Designing a minibinder against Halomonas curlin

The target is a curlin from an unclassified Halomonas, possibly just one domain of the protein. The site lies mostly across its strands, where hydrophobic and polar side chains mingle, and takes in a few loop residues.

Target sequence: MKYLLLLACLLVTPTVFGNDLAIGSELEGNRASAGSNSAVIHQVGTSNRAISIQGGHGNSATIAQLGQSNRASVRQGAYGNEAAILQSGGYLRADITQSGASHNASIVQEGYDKEATINQLGVSGAAAVLQLGGDHTPISVTQFSRGRASIQVIQH

The starting binder has 69 residues and meets the site with two helices: SSAAEALARLREILEVLRRFRRMLERYLEFAERSGDPEVERVLRRMIRGIDREIAEVEERIREAEEESS

Folding the sequences together gives this model.
């Protein structure tokens, strides 16, 4: 029997914006060709920052940041994971962590002063967070999947 | 080789932008079926923004191809 585990966590952080960012001494170096990982980052505007850290093999990360002072982080381990972050606006923070295999995650943020986190464990999970309106409440999704689980969170 | 590297980078960026456009289109279809006009409006605005970036990158590719010929 296959269970769809829906876990949508609305995290209100009264004091701290995001954790300390991963130090980016390996920003370009984390595209090491071992294991056929792929990372593509496209930044338009000013002061956008992105980090992609890929272990294992067959992982894909794509990040597009359009605007100013946006921050994106992708961490992938094991294999076959796909992550996509699209930020359009300013002061947006997005973090994707995929532990395991064959996960698919996307974060889409429009506007300003928003924060989203996806953490996937297990195998074959799909998770999406869309922050498209005036609500600035941070969103955190943790998904444990044993097969083909899916969750989509739309905030507006 | 520098020109070839620049052209390869531009084509890679174009593919990424097209992937994001397809993803936004799927979300728009979902929002249309759900009858959520505020979400529809924002997604259409984002698609227009992506289309502007695609056009910009396509123009840079044409310029690079002409310089290489």
């Amino acid at each position: 029997m296959k269970y769809l585990l829906l876990l949508a966590c609305l995290l209100v952080t009264p004091t701290v914006f995001g954790n300390d960012l991963a130090i980016g001494s390996e920003l370009e170096g984390n595209r090491a060709s071992a294991g056929s990982n792929s990372a593509v980052i496209h930044q338009v505007g000013t002061s956008n920052r992105a980090i992609s850290i890929q272990g294992g093999h067959g992982n894909s990360a794509t990040i597009a940041q359009l605007g100013q002072s946006n921050r994106a982080s992708v961490r992938q381990g094991a294999y076959g994971n796909e992550a996509a972050i699209l930020q359009s606006g300013g002061y947006l923070r997005a973090d994707i962590t995929q532990s395991g295999a064959s996960h698919n995650a996307s974060i889409v943020q429009e506007g300003y002063d928003k924060e989203a986190t996806i953490n996937q464990l297990g195998v074959s999970g799909a998770a999406a967070v869309l922050q498209l309106g005036g609500d600035h409440t941070p969103i955190s999704v943790t998904q444990f999947s044993r097969g083909r689980a899916s969750i989509q969170v739309i905030q507006h | 080789s520098s020109a070839a590297e620049a052209l390869a980078r531009l084509r890679e960026i174009l593919e990424v932008l097209r992937r994001f456009r397809r993803m936004l289109e799927r979300y728009l279809e979902f929002a249309e079926r759900s009858g959520d006009p505020e979400v529809e409006r924002v997604l259409r605005r984002m698609i227009r923004g992506i289309d502007r970036e695609i056009a910009e990158v396509e123009e840079r590719i044409r310029e690079a191809e002409e310089e290489s010929s």

Nothing here was assayed; all structures and effects on binding are model predictions. Each design is made from, and compared with, the best so far, called the template. Replacements are always in the binder.

What's the binding verdict on threonine in place of Val42, which rests on target Glu110 and Leu132 from helix 2?

Prediction: Indifferent, with no real change. Threonine keeps both contacts and hydrogen-bonds to the Leu132 backbone. That bond may merely replace one with water. Valine stays.

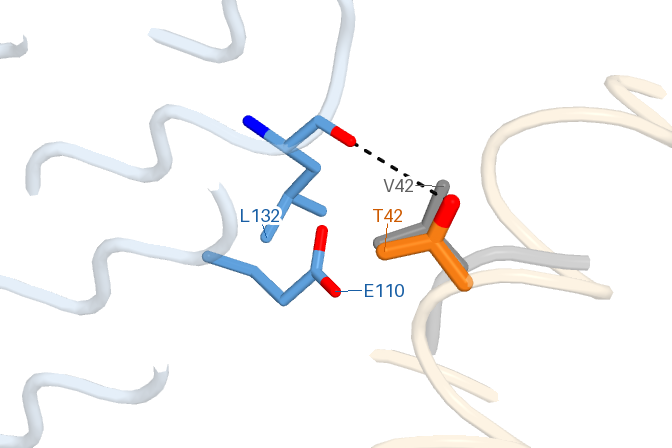
Thr42 (orange) in place of valine (gray), with target Glu110 and Leu132 (blue). Here and below, any dashes link polar atoms that lie close in one sampled model; a bond that most other predictions lack is treated as absent in the text.

Is binding preserved, improved or reduced with arginine in place of Gly49, a helix 2 residue with no steady target contact?

Prediction: Improved. Arginine lies against target Leu66. Its long side chain probably covers hydrophobic surface that glycine cannot reach, and it may also steady the helix. Arg49 enters the template.

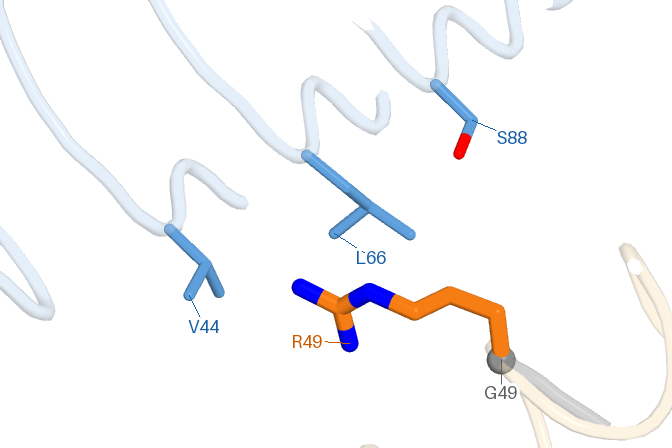
Arg49 in place of glycine, with the old binder overlaid on the new pose, near target Val44, Leu66 and Ser88.

Phe30, in helix 1, leans on target Ile154. Would you estimate that glutamine in its place improves, impairs or maintains binding?

Prediction: Likely improves. Glutamine only grazes target Gln152 and Ile154, so contacts do not explain the gain. A polar side chain may suit this edge of the site better. Gln30 is kept.

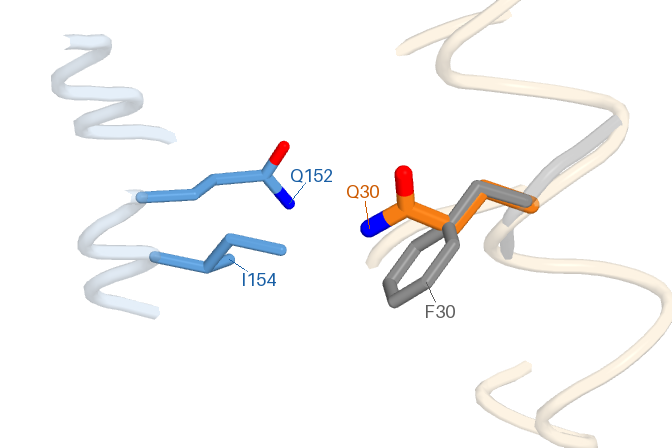
Gln30 in place of phenylalanine, with target Gln152 and Ile154.

What's the verdict on histidine in place of Arg49, which lies against target Leu66?

Prediction: Unfavorable, with much weaker binding. Histidine hydrogen-bonds to target Ser88 but leaves Leu66. Its shorter, stiffer side chain presumably cannot reproduce arginine's packing. Arg49 remains.

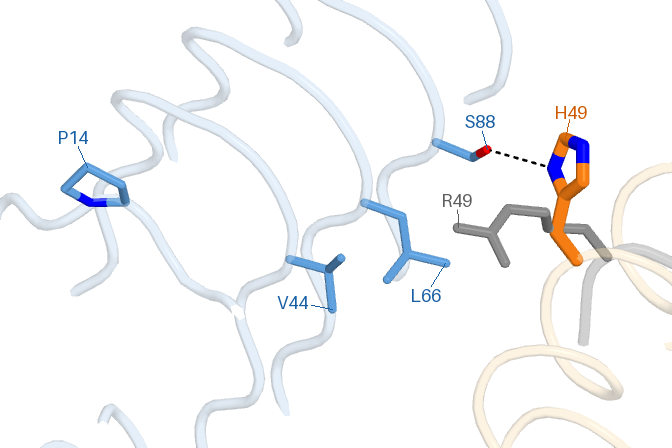
His49 in place of arginine, with target Pro14, Val44, Leu66 and Ser88.

Arg19, in helix 1, just brushes target Ser60 and Thr62. Is binding preserved, improved or reduced with phenylalanine in its place?

Prediction: Improved. The ring settles on target Thr62 and Ala84, whose methyl groups plausibly suit it better than a charge. Binder Met23 also reaches target Ser106, while binder Ile50 and Glu53 lose touch with target Leu86 and Leu66, respectively. Phe19 joins the template.

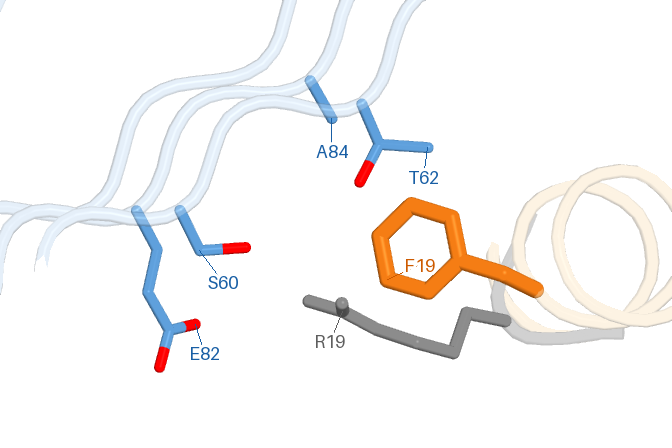
Phe19 in place of arginine, with target Ser60, Thr62, Glu82 and Ala84.

Does serine in place of Val42, still resting on target Glu110 and Leu132, improve, impair or maintain binding?

Prediction: Likely maintains. Serine hydrogen-bonds to Glu110 and still touches Leu132, and binder Gln30 gains a hydrogen bond to target Gln152. Polar gains may offset the smaller packing surface. The template is unchanged.

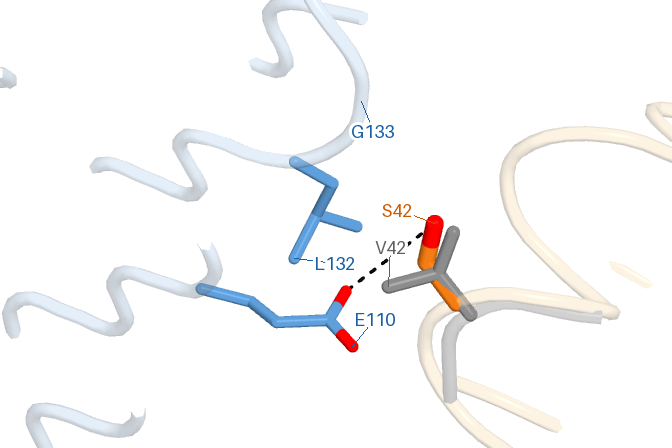
Ser42 in place of valine, with target Glu110, Leu132 and Gly133.

Ile13 and Leu17 in helix 1 press on target His42, and the loop residue Asp36 hydrogen-bonds to target His156. What's the verdict on tyrosine in place of Ile13, serine in place of Leu17 and glutamate in place of Asp36?

Prediction: Unfavorable, with far weaker binding. The model finds no reliable placement for the binder, so new contacts cannot be read. Crowding by tyrosine or loss of leucine's packing could contribute, but no replacement can be singled out. None is kept.

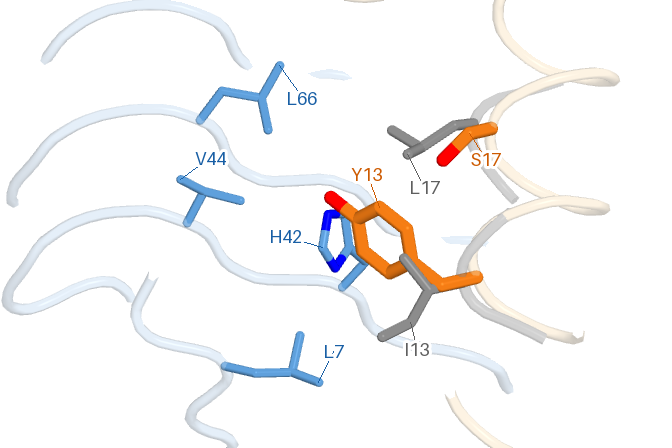
Tyr13 and Ser17 in place of isoleucine and leucine, overlaid on the earlier design's pose, with target Leu7, His42, Val44 and Leu66.

Ile13 presses on target His42, Glu38 in helix 2 grazes target His156, and Val42 rests on target Glu110 and Leu132. Is binding preserved, improved or reduced with alanine in place of Ile13, aspartate in place of Glu38 and serine in place of Val42?

Prediction: Improved. Ala13 still touches His42. Asp38 nestles against His156 with a backbone hydrogen bond, and Ser42 hydrogen-bonds to His156 while touching Leu132. Elsewhere, binder Val16 reaches His42, Gln30 bonds to target Gln152, and Glu53 regains target Leu66. Smaller side chains may let the helices sit closer. Serine alone made little difference, and the credit cannot be divided. All three enter the template.

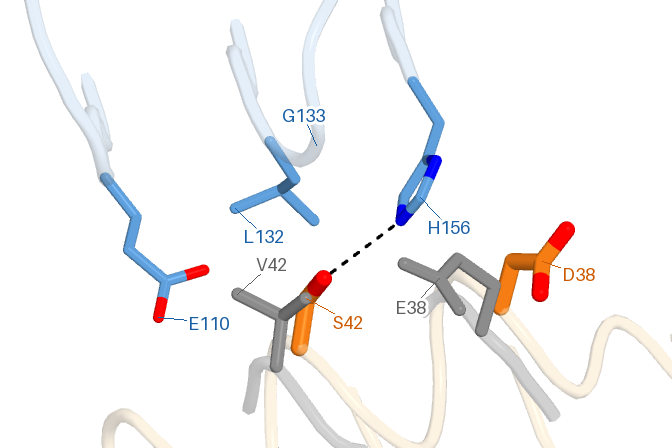
Ser42 and Asp38 in place of valine and glutamate, with target Glu110, Leu132, Gly133 and His156.

Gln30 now hydrogen-bonds to target Gln152. Would arginine in its place improve, impair or maintain binding?

Prediction: Likely maintains. Arginine makes the same connection, and binder Tyr27 picks up target Ala128. Either long polar side chain seems to serve here. Gln30 stays.

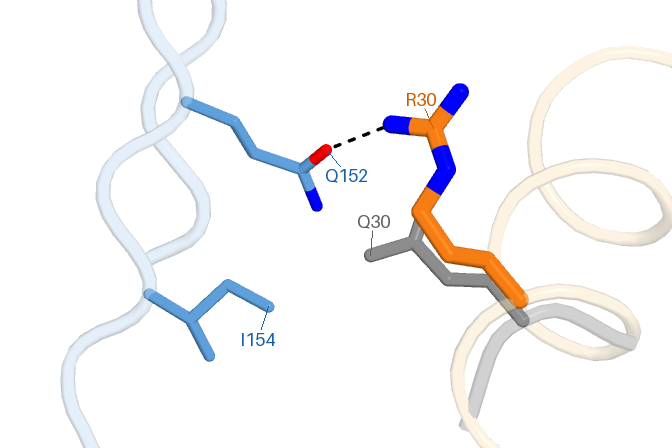
Arg30 in place of glutamine, with target Gln152 and Ile154.

What's the verdict on methionine in place of Glu56, a helix 2 residue with no lasting target contact?

Prediction: Indifferent. Methionine finds no partner either, so its hydrophobic surface apparently has nothing to cover. Glutamate is retained.

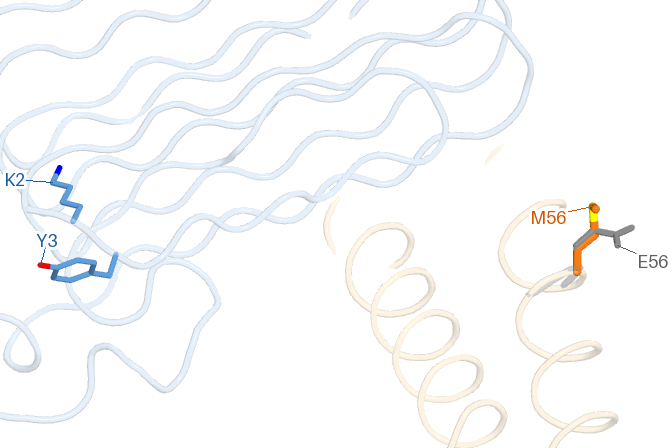
Met56 in place of glutamate, with target Lys2 and Tyr3.

Glu15 in helix 1 forms a salt bridge with target Arg31, Leu17 presses on target His42, and Arg49 lies against target Leu66. Is binding preserved, improved or reduced with glutamine in place of both Glu15 and Leu17, and lysine in place of Arg49?

Prediction: Reduced. Gln15 loses Arg31, Gln17 hydrogen-bonds to His42, and Lys49 leaves Leu66 to bond with target Ser88. Binder Glu53 also loses target Val44. Trading packing for hydrogen bonds may be costly, as with His49, though the individual effects are unresolved. The template stands.

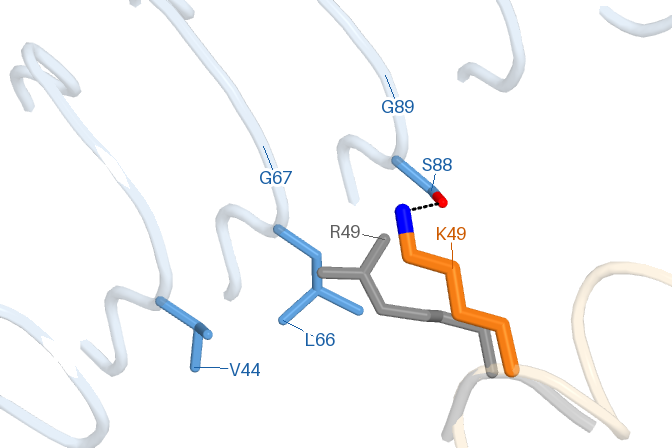
Lys49 in place of arginine, with target Val44, Leu66, Gly67, Ser88 and Gly89.

Arg60, in helix 2, has no steady hold on the target. Does glutamate in its place improve, impair or maintain binding?

Prediction: Likely maintains. Glutamate also stays clear of the target, which probably explains why reversing the charge matters little. Arg60 stays.

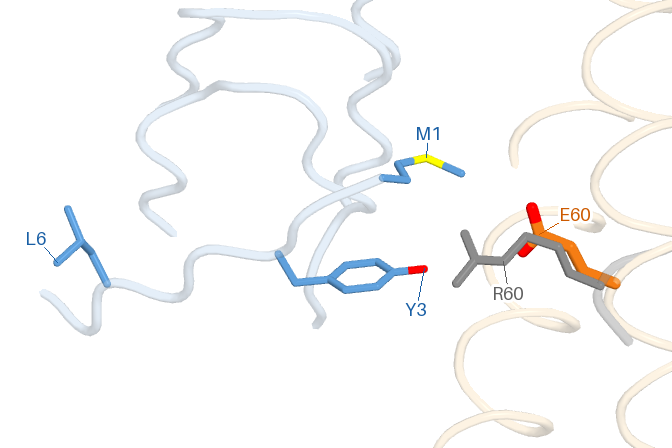
Glu60 in place of arginine, with target Met1, Tyr3 and Leu6.

What's the verdict on leucine in place of Tyr27, a helix 1 residue that hydrogen-bonds to target Ser106 and rests on target Leu130?

Prediction: Indifferent. Leucine keeps the Leu130 contact without the hydrogen bond, suggesting that the hydroxyl is dispensable. Tyrosine remains in the template.

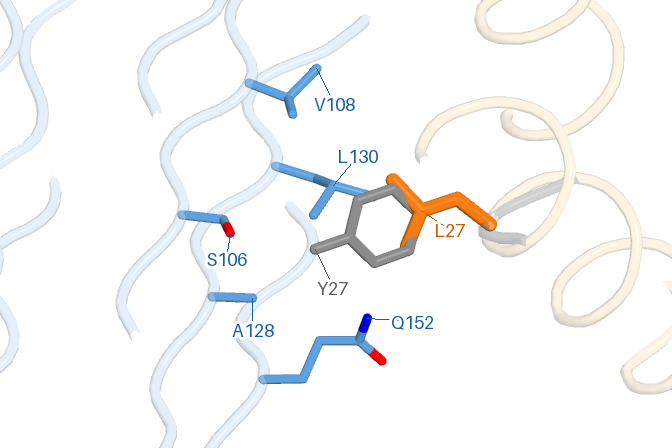
Leu27 in place of tyrosine, with target Ser106, Val108, Ala128, Leu130 and Gln152.

Is binding preserved, improved or reduced with isoleucine in place of Val39, which touches target His156 from helix 2?

Prediction: Preserved. Isoleucine keeps His156 and also reaches target Ile154, but one extra carbon perhaps buries too little to matter. Val39 stays.

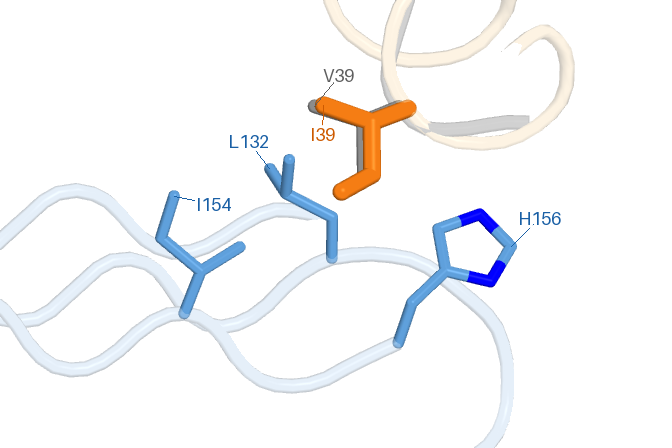
Ile39 in place of valine, with target Leu132, Ile154 and His156.

Would aspartate in place of Glu15, the salt-bridge partner of target Arg31, improve, impair or maintain binding?

Prediction: Likely maintains. The shorter acid makes no lasting target contact, so the bridge seems to contribute little. That points toward positions 17 and 49 in the earlier design containing Gln15, without proving it. Glu15 is retained.

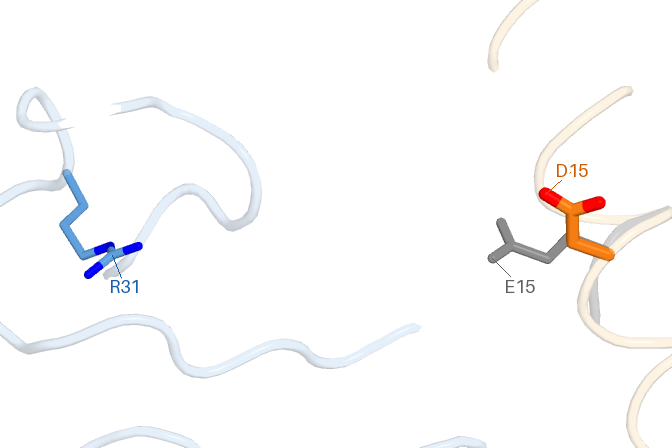
Asp15 in place of glutamate, with target Arg31.

What's the verdict on alanine in place of Glu56, which still has no steady target partner?

Prediction: Indifferent. Alanine, like methionine, makes no lasting contact, consistent with a position outside the interface. The template is unchanged.

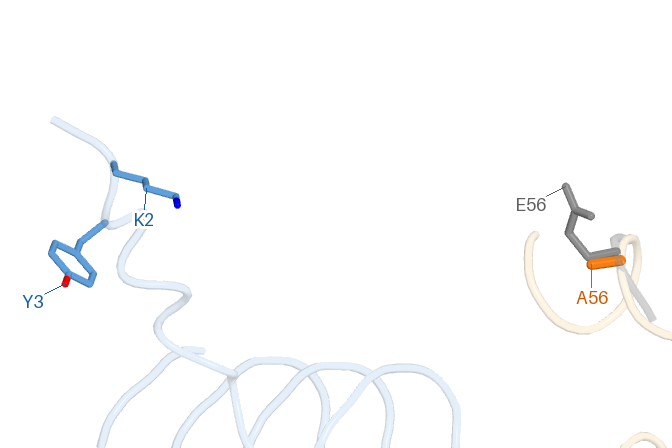
Ala56 in place of glutamate, with target Lys2 and Tyr3.

Is binding preserved, improved or reduced with alanine in place of Arg52, a helix 2 residue with no steady target contact?

Prediction: Preserved. Alanine does not engage the target either, so there was probably little to lose. Arg52 stays.

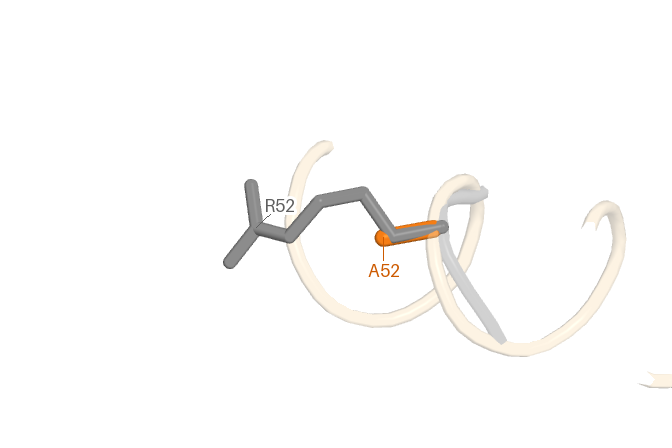
Ala52 in place of arginine, with no target residue close enough to be drawn.

The best design carries Ala13, Phe19, Gln30, Asp38, Ser42 and Arg49. It is predicted to bind far better than the starting binder, with a confidently modelled interface.

Final sequence: SSAAEALARLREALEVLRFFRRMLERYLEQAERSGDPDVERSLRRMIRRIDREIAEVEERIREAEEESS

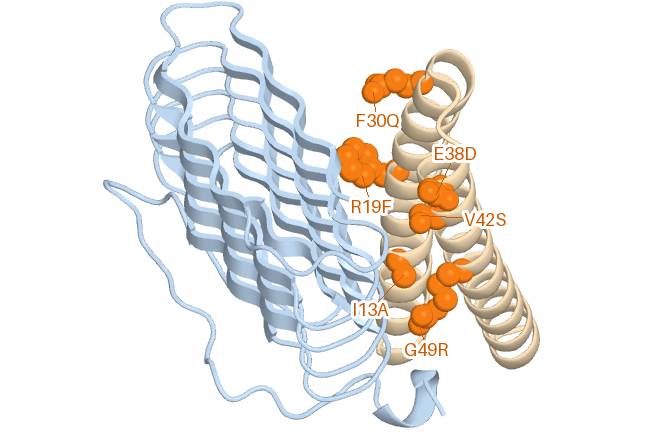
The final complex, with the target pale blue, the binder pale orange and side chains that differ from the start as orange spheres.

The predictions favor a binder that covers the target's strands with hydrophobic side chains. Binder Phe20 spans target Thr62, Ala64, Ala84 and Leu86, Leu24 and Met46 also meet Leu86, Val16 meets Val40, and Leu43 meets Leu132. These residues and the bridge from binder Arg45 to target Glu110 were never varied, so their importance is inferred from the structure.

Among the tested binder positions, the predictions favor phenylalanine at 19 over target Thr62 and Ala84, arginine at 49 along Leu66, and glutamine or arginine at 30 beside Gln152. As a group, they favor the small Ala13 at target His42 with Asp38 and Ser42 at His156. Position 27 accepts tyrosine or leucine, 39 accepts valine or isoleucine, and the single replacements at 15, 52, 56 and 60 matter little.

They argue against histidine at 49 and, less certainly, against lysine there, tyrosine at 13 or a polar residue at 17, each tested only in combination. Above all, they discourage giving up packing on this target merely to gain a hydrogen bond.